Designing a minibinder against a DUF4406 domain-containing protein

A tryptophan stands out in this site on the target, a DUF4406 domain-containing protein, offering a broad ring to pack against and an NH that can donate a hydrogen bond. The site also takes in a short strand, hydrophobic helical surfaces and several basic side chains. All structures and outcomes here are computed, and none is measured.

Target sequence: MIKLDPTKMYYLSHPCTSMGTMAENKNHEQECADDILGSQEGVSYRSRPWKNKIKLVRPLTLIPECMPGYEAMKRCMLILASCDAIVMCGDWKQSEGCKMELQAAKANGLEVLYYEQVVKD

Starting binder, 75 residues: MKKGKKLTAKEVEIEKEILRYILDAAIEYQQDDDGDLSNLEDAIEDAKEDYPDYMENEELRNAVDAFEQYVKENQ

In silico complex, binder last:
Amino acid sequence: MIKLDPTKMYYLSHPCTSMGTMAENKNHEQECADDILGSQEGVSYRSRPWKNKIKLVRPLTLIPECMPGYEAMKRCMLILASCDAIVMCGDWKQSEGCKMELQAAKANGLEVLYYEQVVKD
Amino acid sequence: MKKGKKLTAKEVEIEKEILRYILDAAIEYQQDDDGDLSNLEDAIEDAKEDYPDYMENEELRNAVDAFEQYVKENQ
């Protein structure tokens, strides 16, 4: 398991609509985030001060529901460029949005990680 | 002097730091049981007050506006 750095911001790339509804994908993204935090910080993650916690950016939960898909993607690309790493989650190989985010992350010099590398089992 | 509508490499770096400042408050609210939405509100207002010329960049301004809308949805 790769250990994450609490001084960095990790962008979670997860499909929006490619497999299931937006609501189902938001819930699965949250499950991925919870699994990562549980694996990285263990049972004490809730008691740590924020500066020592793993920082996961979850774009599906940060973008207003009323925003058009094109505008939402532009916002996600700008947010991604501000992060230190990307974590590919879910069935990302089937998502054009995730593939675009992966290419943008590489172009911006972000560390590339995969969900299975940062969770237990 | 008035500089804010063109983006040099240094200005791009400053835009990233503005967004990271806001993002830190947003994800604290999402991940920390003691997270406070008012810290995100304060971060957004600080960015607008301290970097008014950068708010002329449509993409940055629209990203900041999206965080304001996120705040409204969670109040």

The tryptophan is target W50, met by D24, I27, E28 and Q31 on the binder's first helix. On the same helix, L19 and L23 cover target L78, I79, M9 and V57, while Q31 hydrogen-bonds to the backbone of target I54 and L56. The binder's fourth helix sets N62 against target R75, and F67 and Y70 against target L62. Each candidate carries one or more swaps and is compared with the parent sequence, the best design so far.

1. Entry for L19F with E28H, both in the first helix. Predicted outcome: loss of affinity. The new rings keep the old partners, F19 on target L78 and H28 on target W50, but binder K16, I27 and F67 lose their packing on target A81, L56 and L62, respectively. Extra bulk may shift how the binder sits, though neither swap can be singled out. The parent sequence stays.

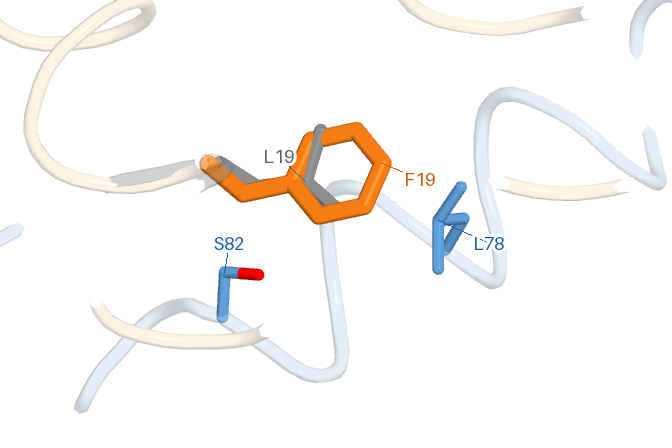
Binder L19F beside target L78 and S82, with the old side chain in gray, the new one in orange and target residues in blue. Dashes in these pictures mark polar contacts in a single prediction; the text counts only contacts that most of the models share.

2. The A66L variant is predicted to bind the target far better. Alanine at this fourth-helix position only grazes target L62, P64 and M67. Leucine reaches target L62 and R75, and binder L60 now settles on target L78. The longer side chain probably fills spare room between a leucine and the hydrocarbon stem of an arginine. This candidate becomes the parent sequence.

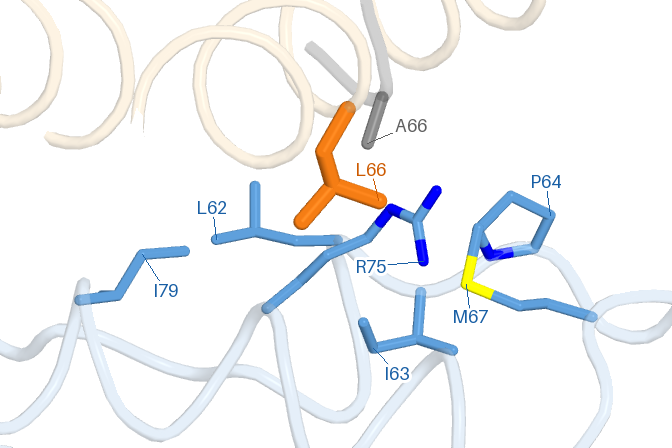
Binder A66L among target L62, P64, M67 and R75.

3. Today's candidate is D24I with Q31L, in the first helix. Predicted call: greatly reduces binding. I24 rests on target W50 but gives up the aspartate's hydrogen bond to it and its salt bridge to target K55. The L31 side chain cannot bond to the backbone of target I54 and L56, and it also leaves target L37. Polar contacts seem to be traded for too little packing, and neither swap is kept.

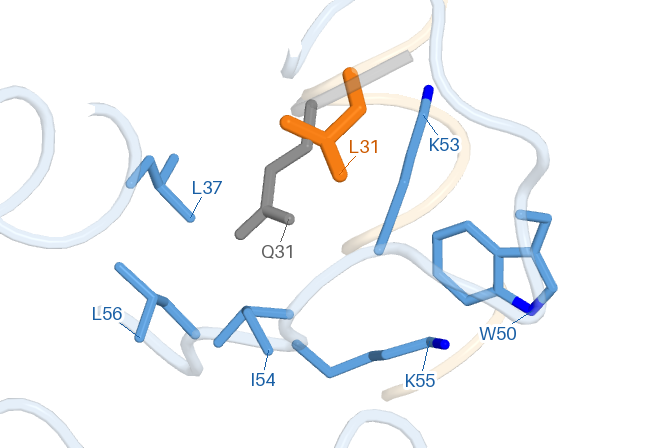
Binder Q31L with target L37, W50 and K53 through L56.

4. If you make L23A and F67S in this binder, predicted binding drops steeply. In the parent sequence, L23 lies against target M9, V57 and I79, and F67 against target L62 and I79. The variant cannot be placed reliably on the target, so its contacts are unknown. Stripping hydrophobic bulk from both contacting helices plausibly hollows out the interface. The pair is dropped.

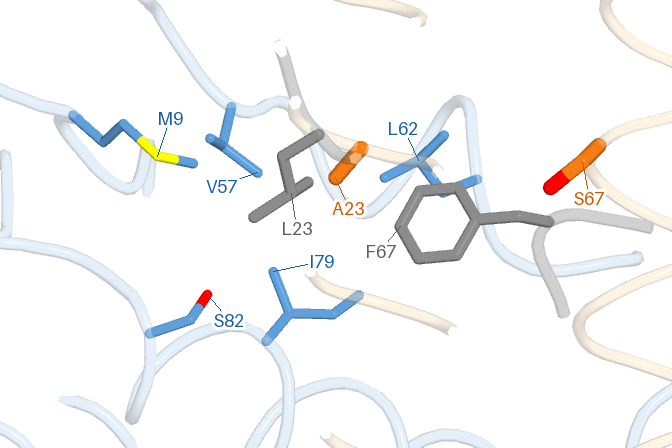
Binder L23A and F67S with target M9, V57, L62 and I79.

5. Carrying L23P, the design is expected to be a much weaker binder than the parent sequence. Again no dependable bound arrangement emerges. Proline lacks leucine's reach toward target M9, V57 and I79, and it has no backbone NH to support the first helix. Lost packing, a distorted helix or both could be responsible. Leucine stays.

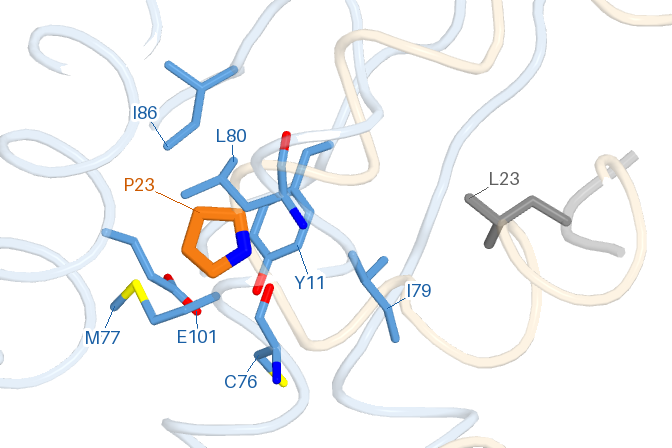
Binder L23P, laid onto the earlier design's pose, with target Y11, C76, I79 and L80 among the residues drawn.

6. Against the target, the Q31N form is modelled as performing worse than the parent sequence. Asparagine keeps the amide but is a carbon shorter, apparently too short to reach the backbone of target I54 and L56, and it merely brushes target L37 and R58. Binder Q30 also exchanges its hydrogen bond to target T61 for packing on target R58. Glutamine is retained.

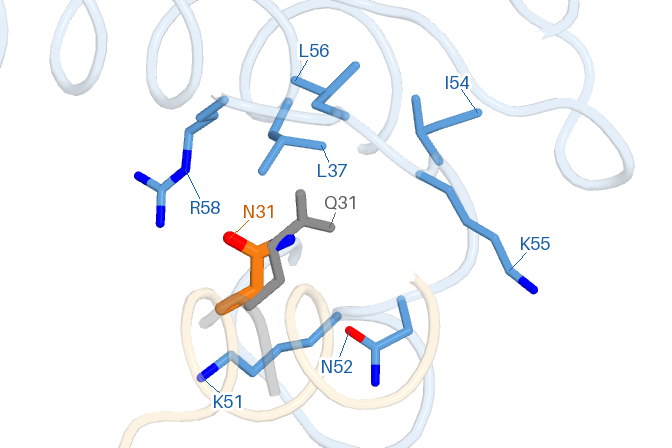
Binder Q31N near target L37, I54, L56 and R58.

7. Entry for Q30T with N62D. Predicted outcome: little change in affinity. In the first helix, T30 loses glutamine's hydrogen bond to target T61. In the fourth, D62 stays against target R75, with a salt bridge replacing a backbone hydrogen bond. The effects may offset each other or may both be small. The parent sequence stands.

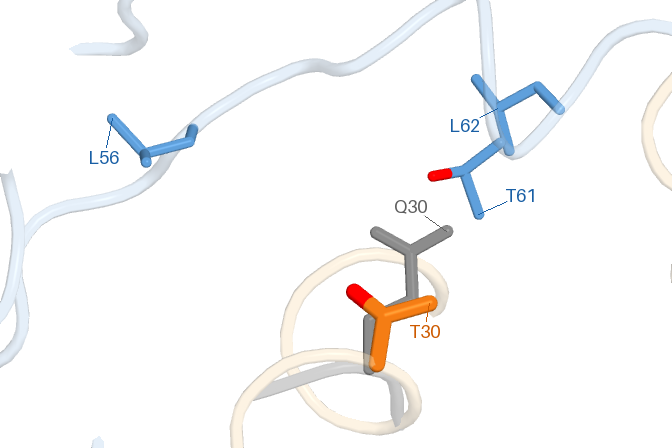
Binder Q30T beside target L56, T61 and L62.

8. The variant with V12K and Y54I is predicted to bind about as well as the parent sequence. Neither position, in the binder's first and third helices respectively, holds a lasting contact with the target before or after. Elsewhere, binder Q31 gains a hydrogen bond to target R58 while binder Q30 loses its bond to target T61. Neither swap is carried forward.

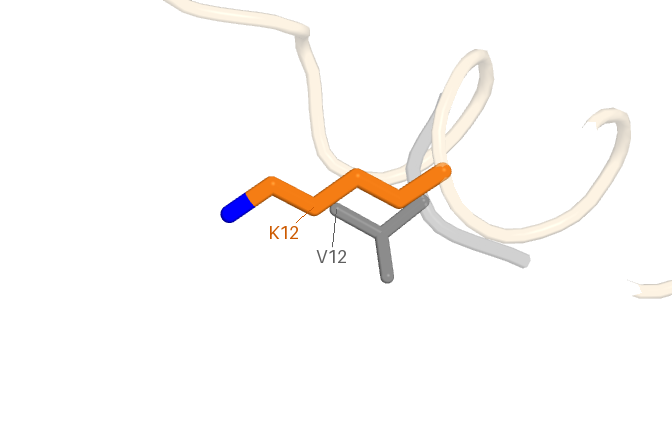
Binder V12K, with no target residue close enough to draw.

9. Next is L19Y with L66D. Predicted call: sharply reduces binding. Y19 keeps target L78 and trades target S82 for I79. D66 forms a salt bridge with target R75 but loses leucine's packing there and on target L62, and binder L23, L60 and F67 also shed hydrophobic contacts. A charge seems a poor substitute for leucine here, although the tyrosine may share the blame. Both swaps are discarded.

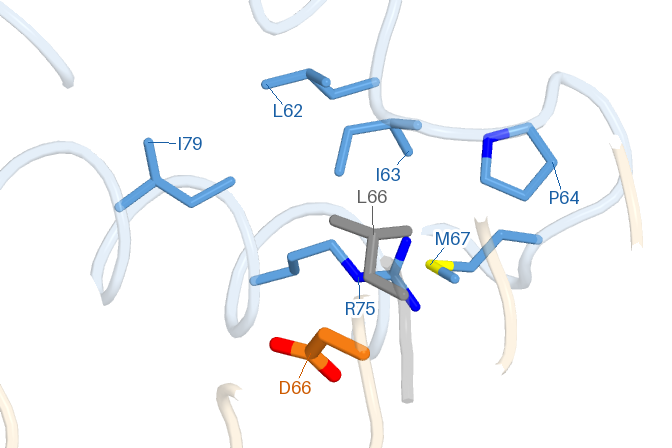
Binder L66D among target L62, P64, M67 and R75.

10. If you make N62Q, predicted binding stays about where it is. The longer amide still leans on target R75, though the backbone hydrogen bond to that arginine disappears. This suggests that the bond contributes little. The parent sequence keeps N62.

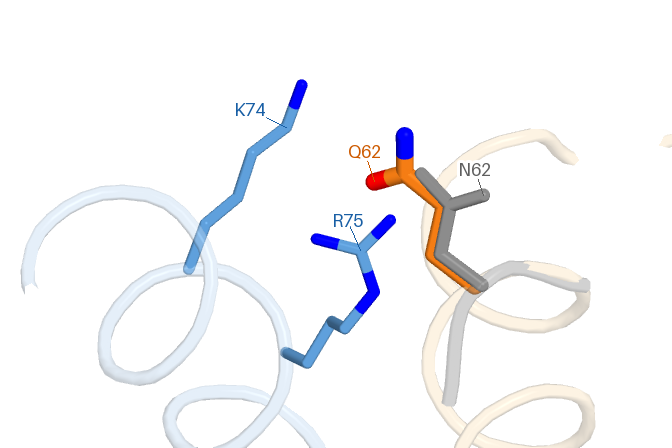
Binder N62Q next to target K74 and R75.

11. Carrying I27Y, the candidate is computed to be a far weaker binder than the parent sequence. Isoleucine spans target W50 and the strand from K55 to V57. Tyrosine bonds to the backbone of target I54 and contacts only I54 and K55, while binder E28 loses target W50 and binder Q31 loses target L37 and I54. The long ring probably crowds out its neighbours. I27 stays.

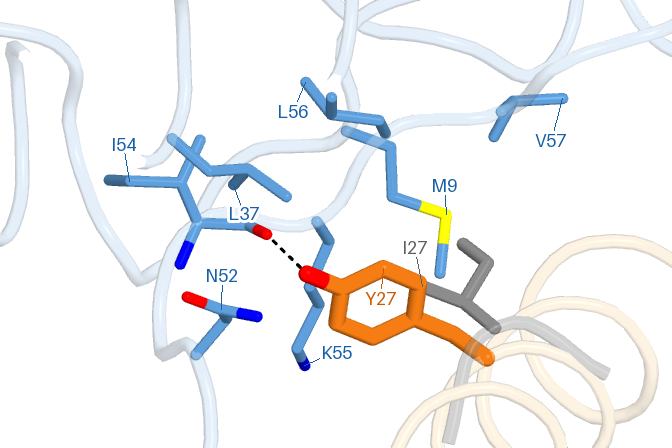
Binder I27Y with target L37 and I54 through V57.

12. Against the target, the form with I27F and F67M performs far worse in prediction. F27 keeps the target strand but exchanges W50 for M9, and M67 keeps target L62 but loses I79. Binder Q31 no longer bonds to the target backbone, and binder L23 leaves target V57. The echo of I27Y suggests that rings fit poorly at position 27, though methionine may contribute. Neither swap is kept.

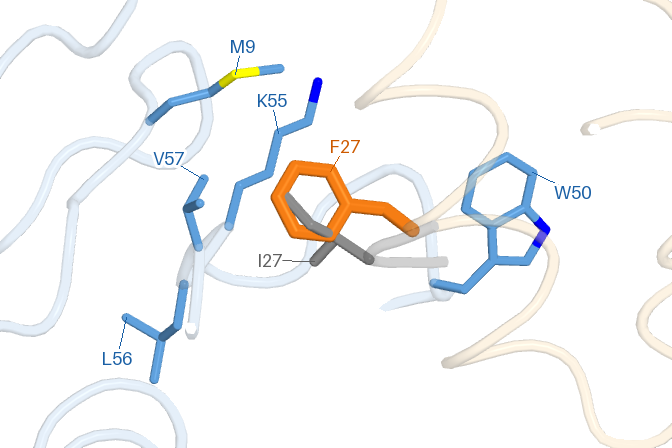
Binder I27F with target M9, W50 and K55 through V57.

13. Entry for Q30E. Predicted outcome: essentially unchanged affinity. Glutamate matches glutamine in length and preserves the hydrogen bond to target T61. A threonine hydroxyl can partner either an amide or a carboxylate, which may be why the charge makes no evident difference. The parent sequence is unchanged.

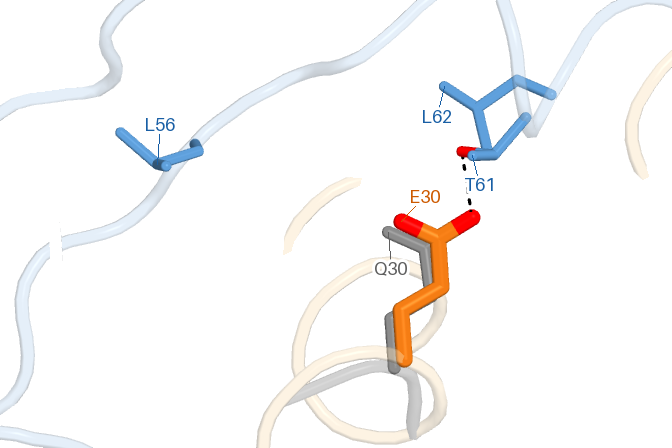
Binder Q30E beside target L56, T61 and L62.

14. The Q31W variant is expected to bind about as well as the parent sequence. Tryptophan gives up target L37 and the bonds to the backbone of target I54 and L56, lying instead against target W50 and K53. That packing may repay the loss, as the glancing contacts of leucine and asparagine apparently do not. Q31 remains.

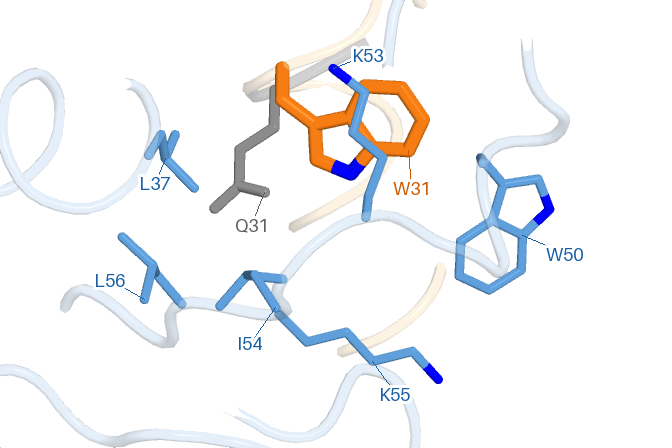
Binder Q31W with target L37, W50, K53, I54 and L56.

15. Today's candidate is E41A with A47S. Predicted call: enhances binding. Both positions lie in the binder's second helix, and neither makes a persistent target contact in either form, so the contacts do not explain the gain. Neither swap is tested alone, and they enter the parent sequence together, joining A66L.

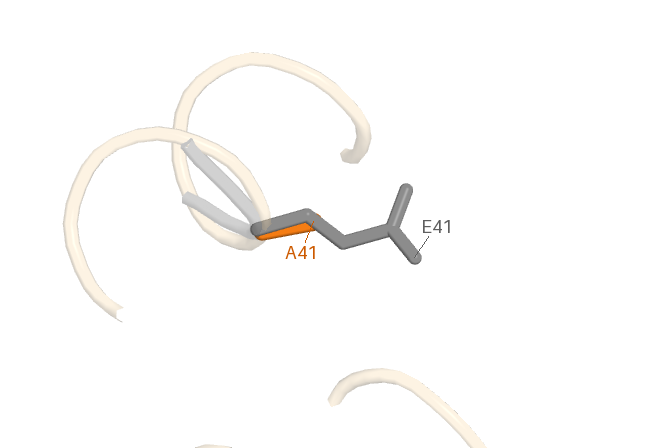
Binder E41A, with no target residue near enough to show.

16. If you make D32S and N62D, computed binding holds roughly level. In the loop after the first helix, S32 loses aspartate's packing on target W50 and its salt bridge to target K53, while D62 gains a salt bridge to target R75. Binder Q30 and D33 engage target R46 as binder D24 leaves target W50. The loop region seems to have alternative arrangements of similar worth. Neither swap is adopted.

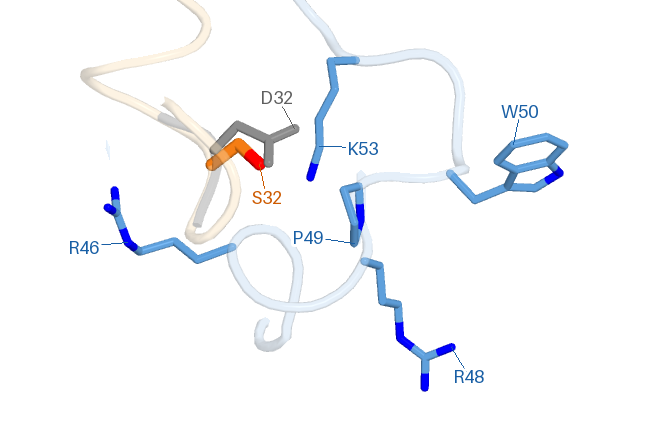
Binder D32S near target R46, W50 and K53.

17. Carrying N62D alone, the candidate is predicted to bind much like the parent sequence. Aspartate keeps asparagine's packing on target R75 and adds a salt bridge to it. The attraction may be cancelled by the cost of drawing charged groups out of water. N62 stays.

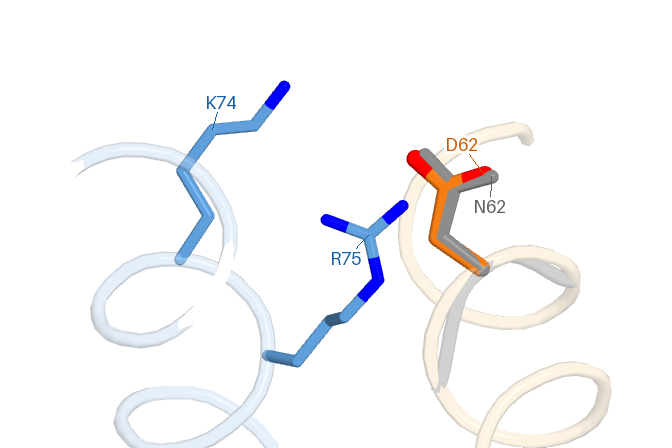
Binder N62D next to target K74 and R75.

18. Against the target, the form with D24A and D33E is modelled on a par with the parent sequence. A24 still touches target W50, without the hydrogen bond. In the loop, where D33 only skims target R46, E33 packs against target R46 and S47 and bonds to R46 backbone to backbone. Either the loop compensates or the W50 bond matters little. The parent sequence stands.

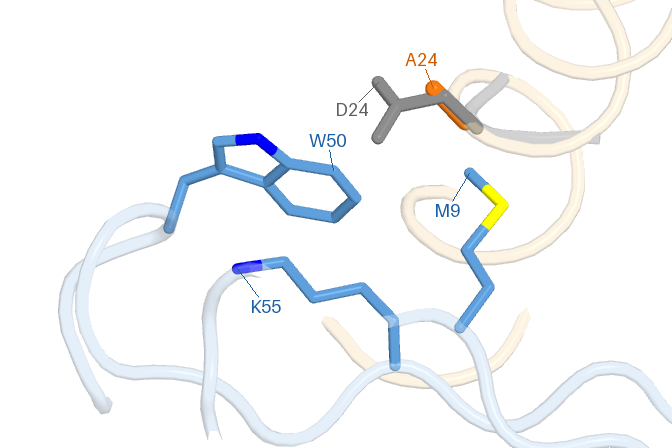
Binder D24A with target M9, W50 and K55.

19. Entry for Q30T with N62D, now on the parent sequence that includes E41A and A47S. Predicted outcome: loss of affinity. T30 again forfeits the hydrogen bond to target T61, while D62 forms salt bridges with target K74 and R75. Binder D24 and I27 lose target W50 and V57, respectively, but they also do so in candidate 16 at no net cost. Since N62D alone is neutral, the short threonine or the combination is the likelier cause. The same pair is tolerated in candidate 7, so its effect appears to depend on the surrounding sequence. It is not kept.

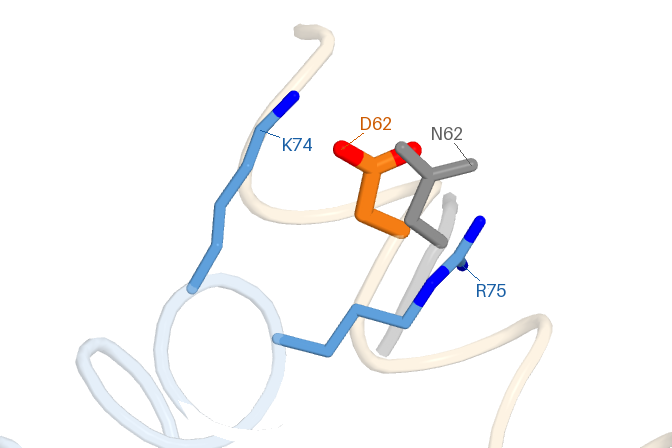
The binder's N62D swap with target K74 and R75.

The best design overall is candidate 15, which carries E41A, A47S and A66L. It is predicted to bind far better than the starting design, and its interface is modelled with confidence.

Final sequence: MKKGKKLTAKEVEIEKEILRYILDAAIEYQQDDDGDLSNLADAIEDSKEDYPDYMENEELRNAVDLFEQYVKENQ

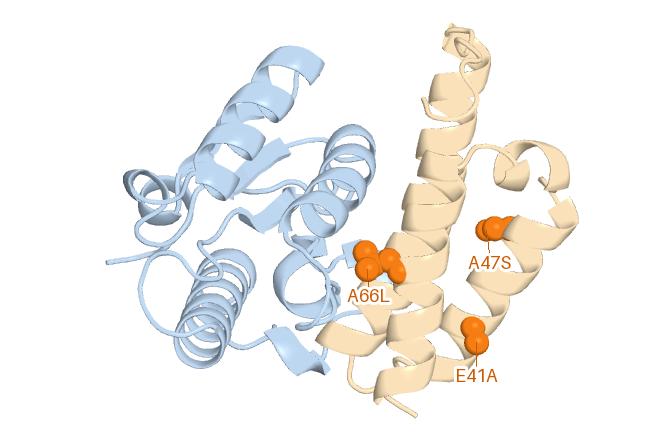
The whole final complex, with the target in pale blue, the binder in pale orange and the side chains changed by E41A, A47S and A66L as orange spheres.

The predictions favor a hydrophobic face shared between the binder's first and fourth helices. L19 covers target L78, L23 covers target M9, V57 and I79, and I27 fits between target W50 and the strand. On the fourth helix, F67 meets target L62 and I79, and leucine at position 66 reaches target L62 and R75, the only gain traceable to a single swap.

Around that face, they favor side chains with enough reach. Glutamine or glutamate at binder position 30 bonds to target T61. Position 31 accepts glutamine bonded to the target backbone or tryptophan packed on target W50 and K53. Position 62 tolerates asparagine, glutamine or aspartate, and a salt bridge to target R75 brings no predicted benefit. Away from the interface, binder A41 and S47 are favored as a pair, for reasons unknown.

The predictions argue against proline at binder position 23, tyrosine at 27 and asparagine at 31. On the less direct evidence of paired swaps, they also discourage aromatic rings at 19, phenylalanine at 27, leucine at 31, aspartate at 66, smaller side chains at 23 and 67 and, in the final sequence, threonine at 30.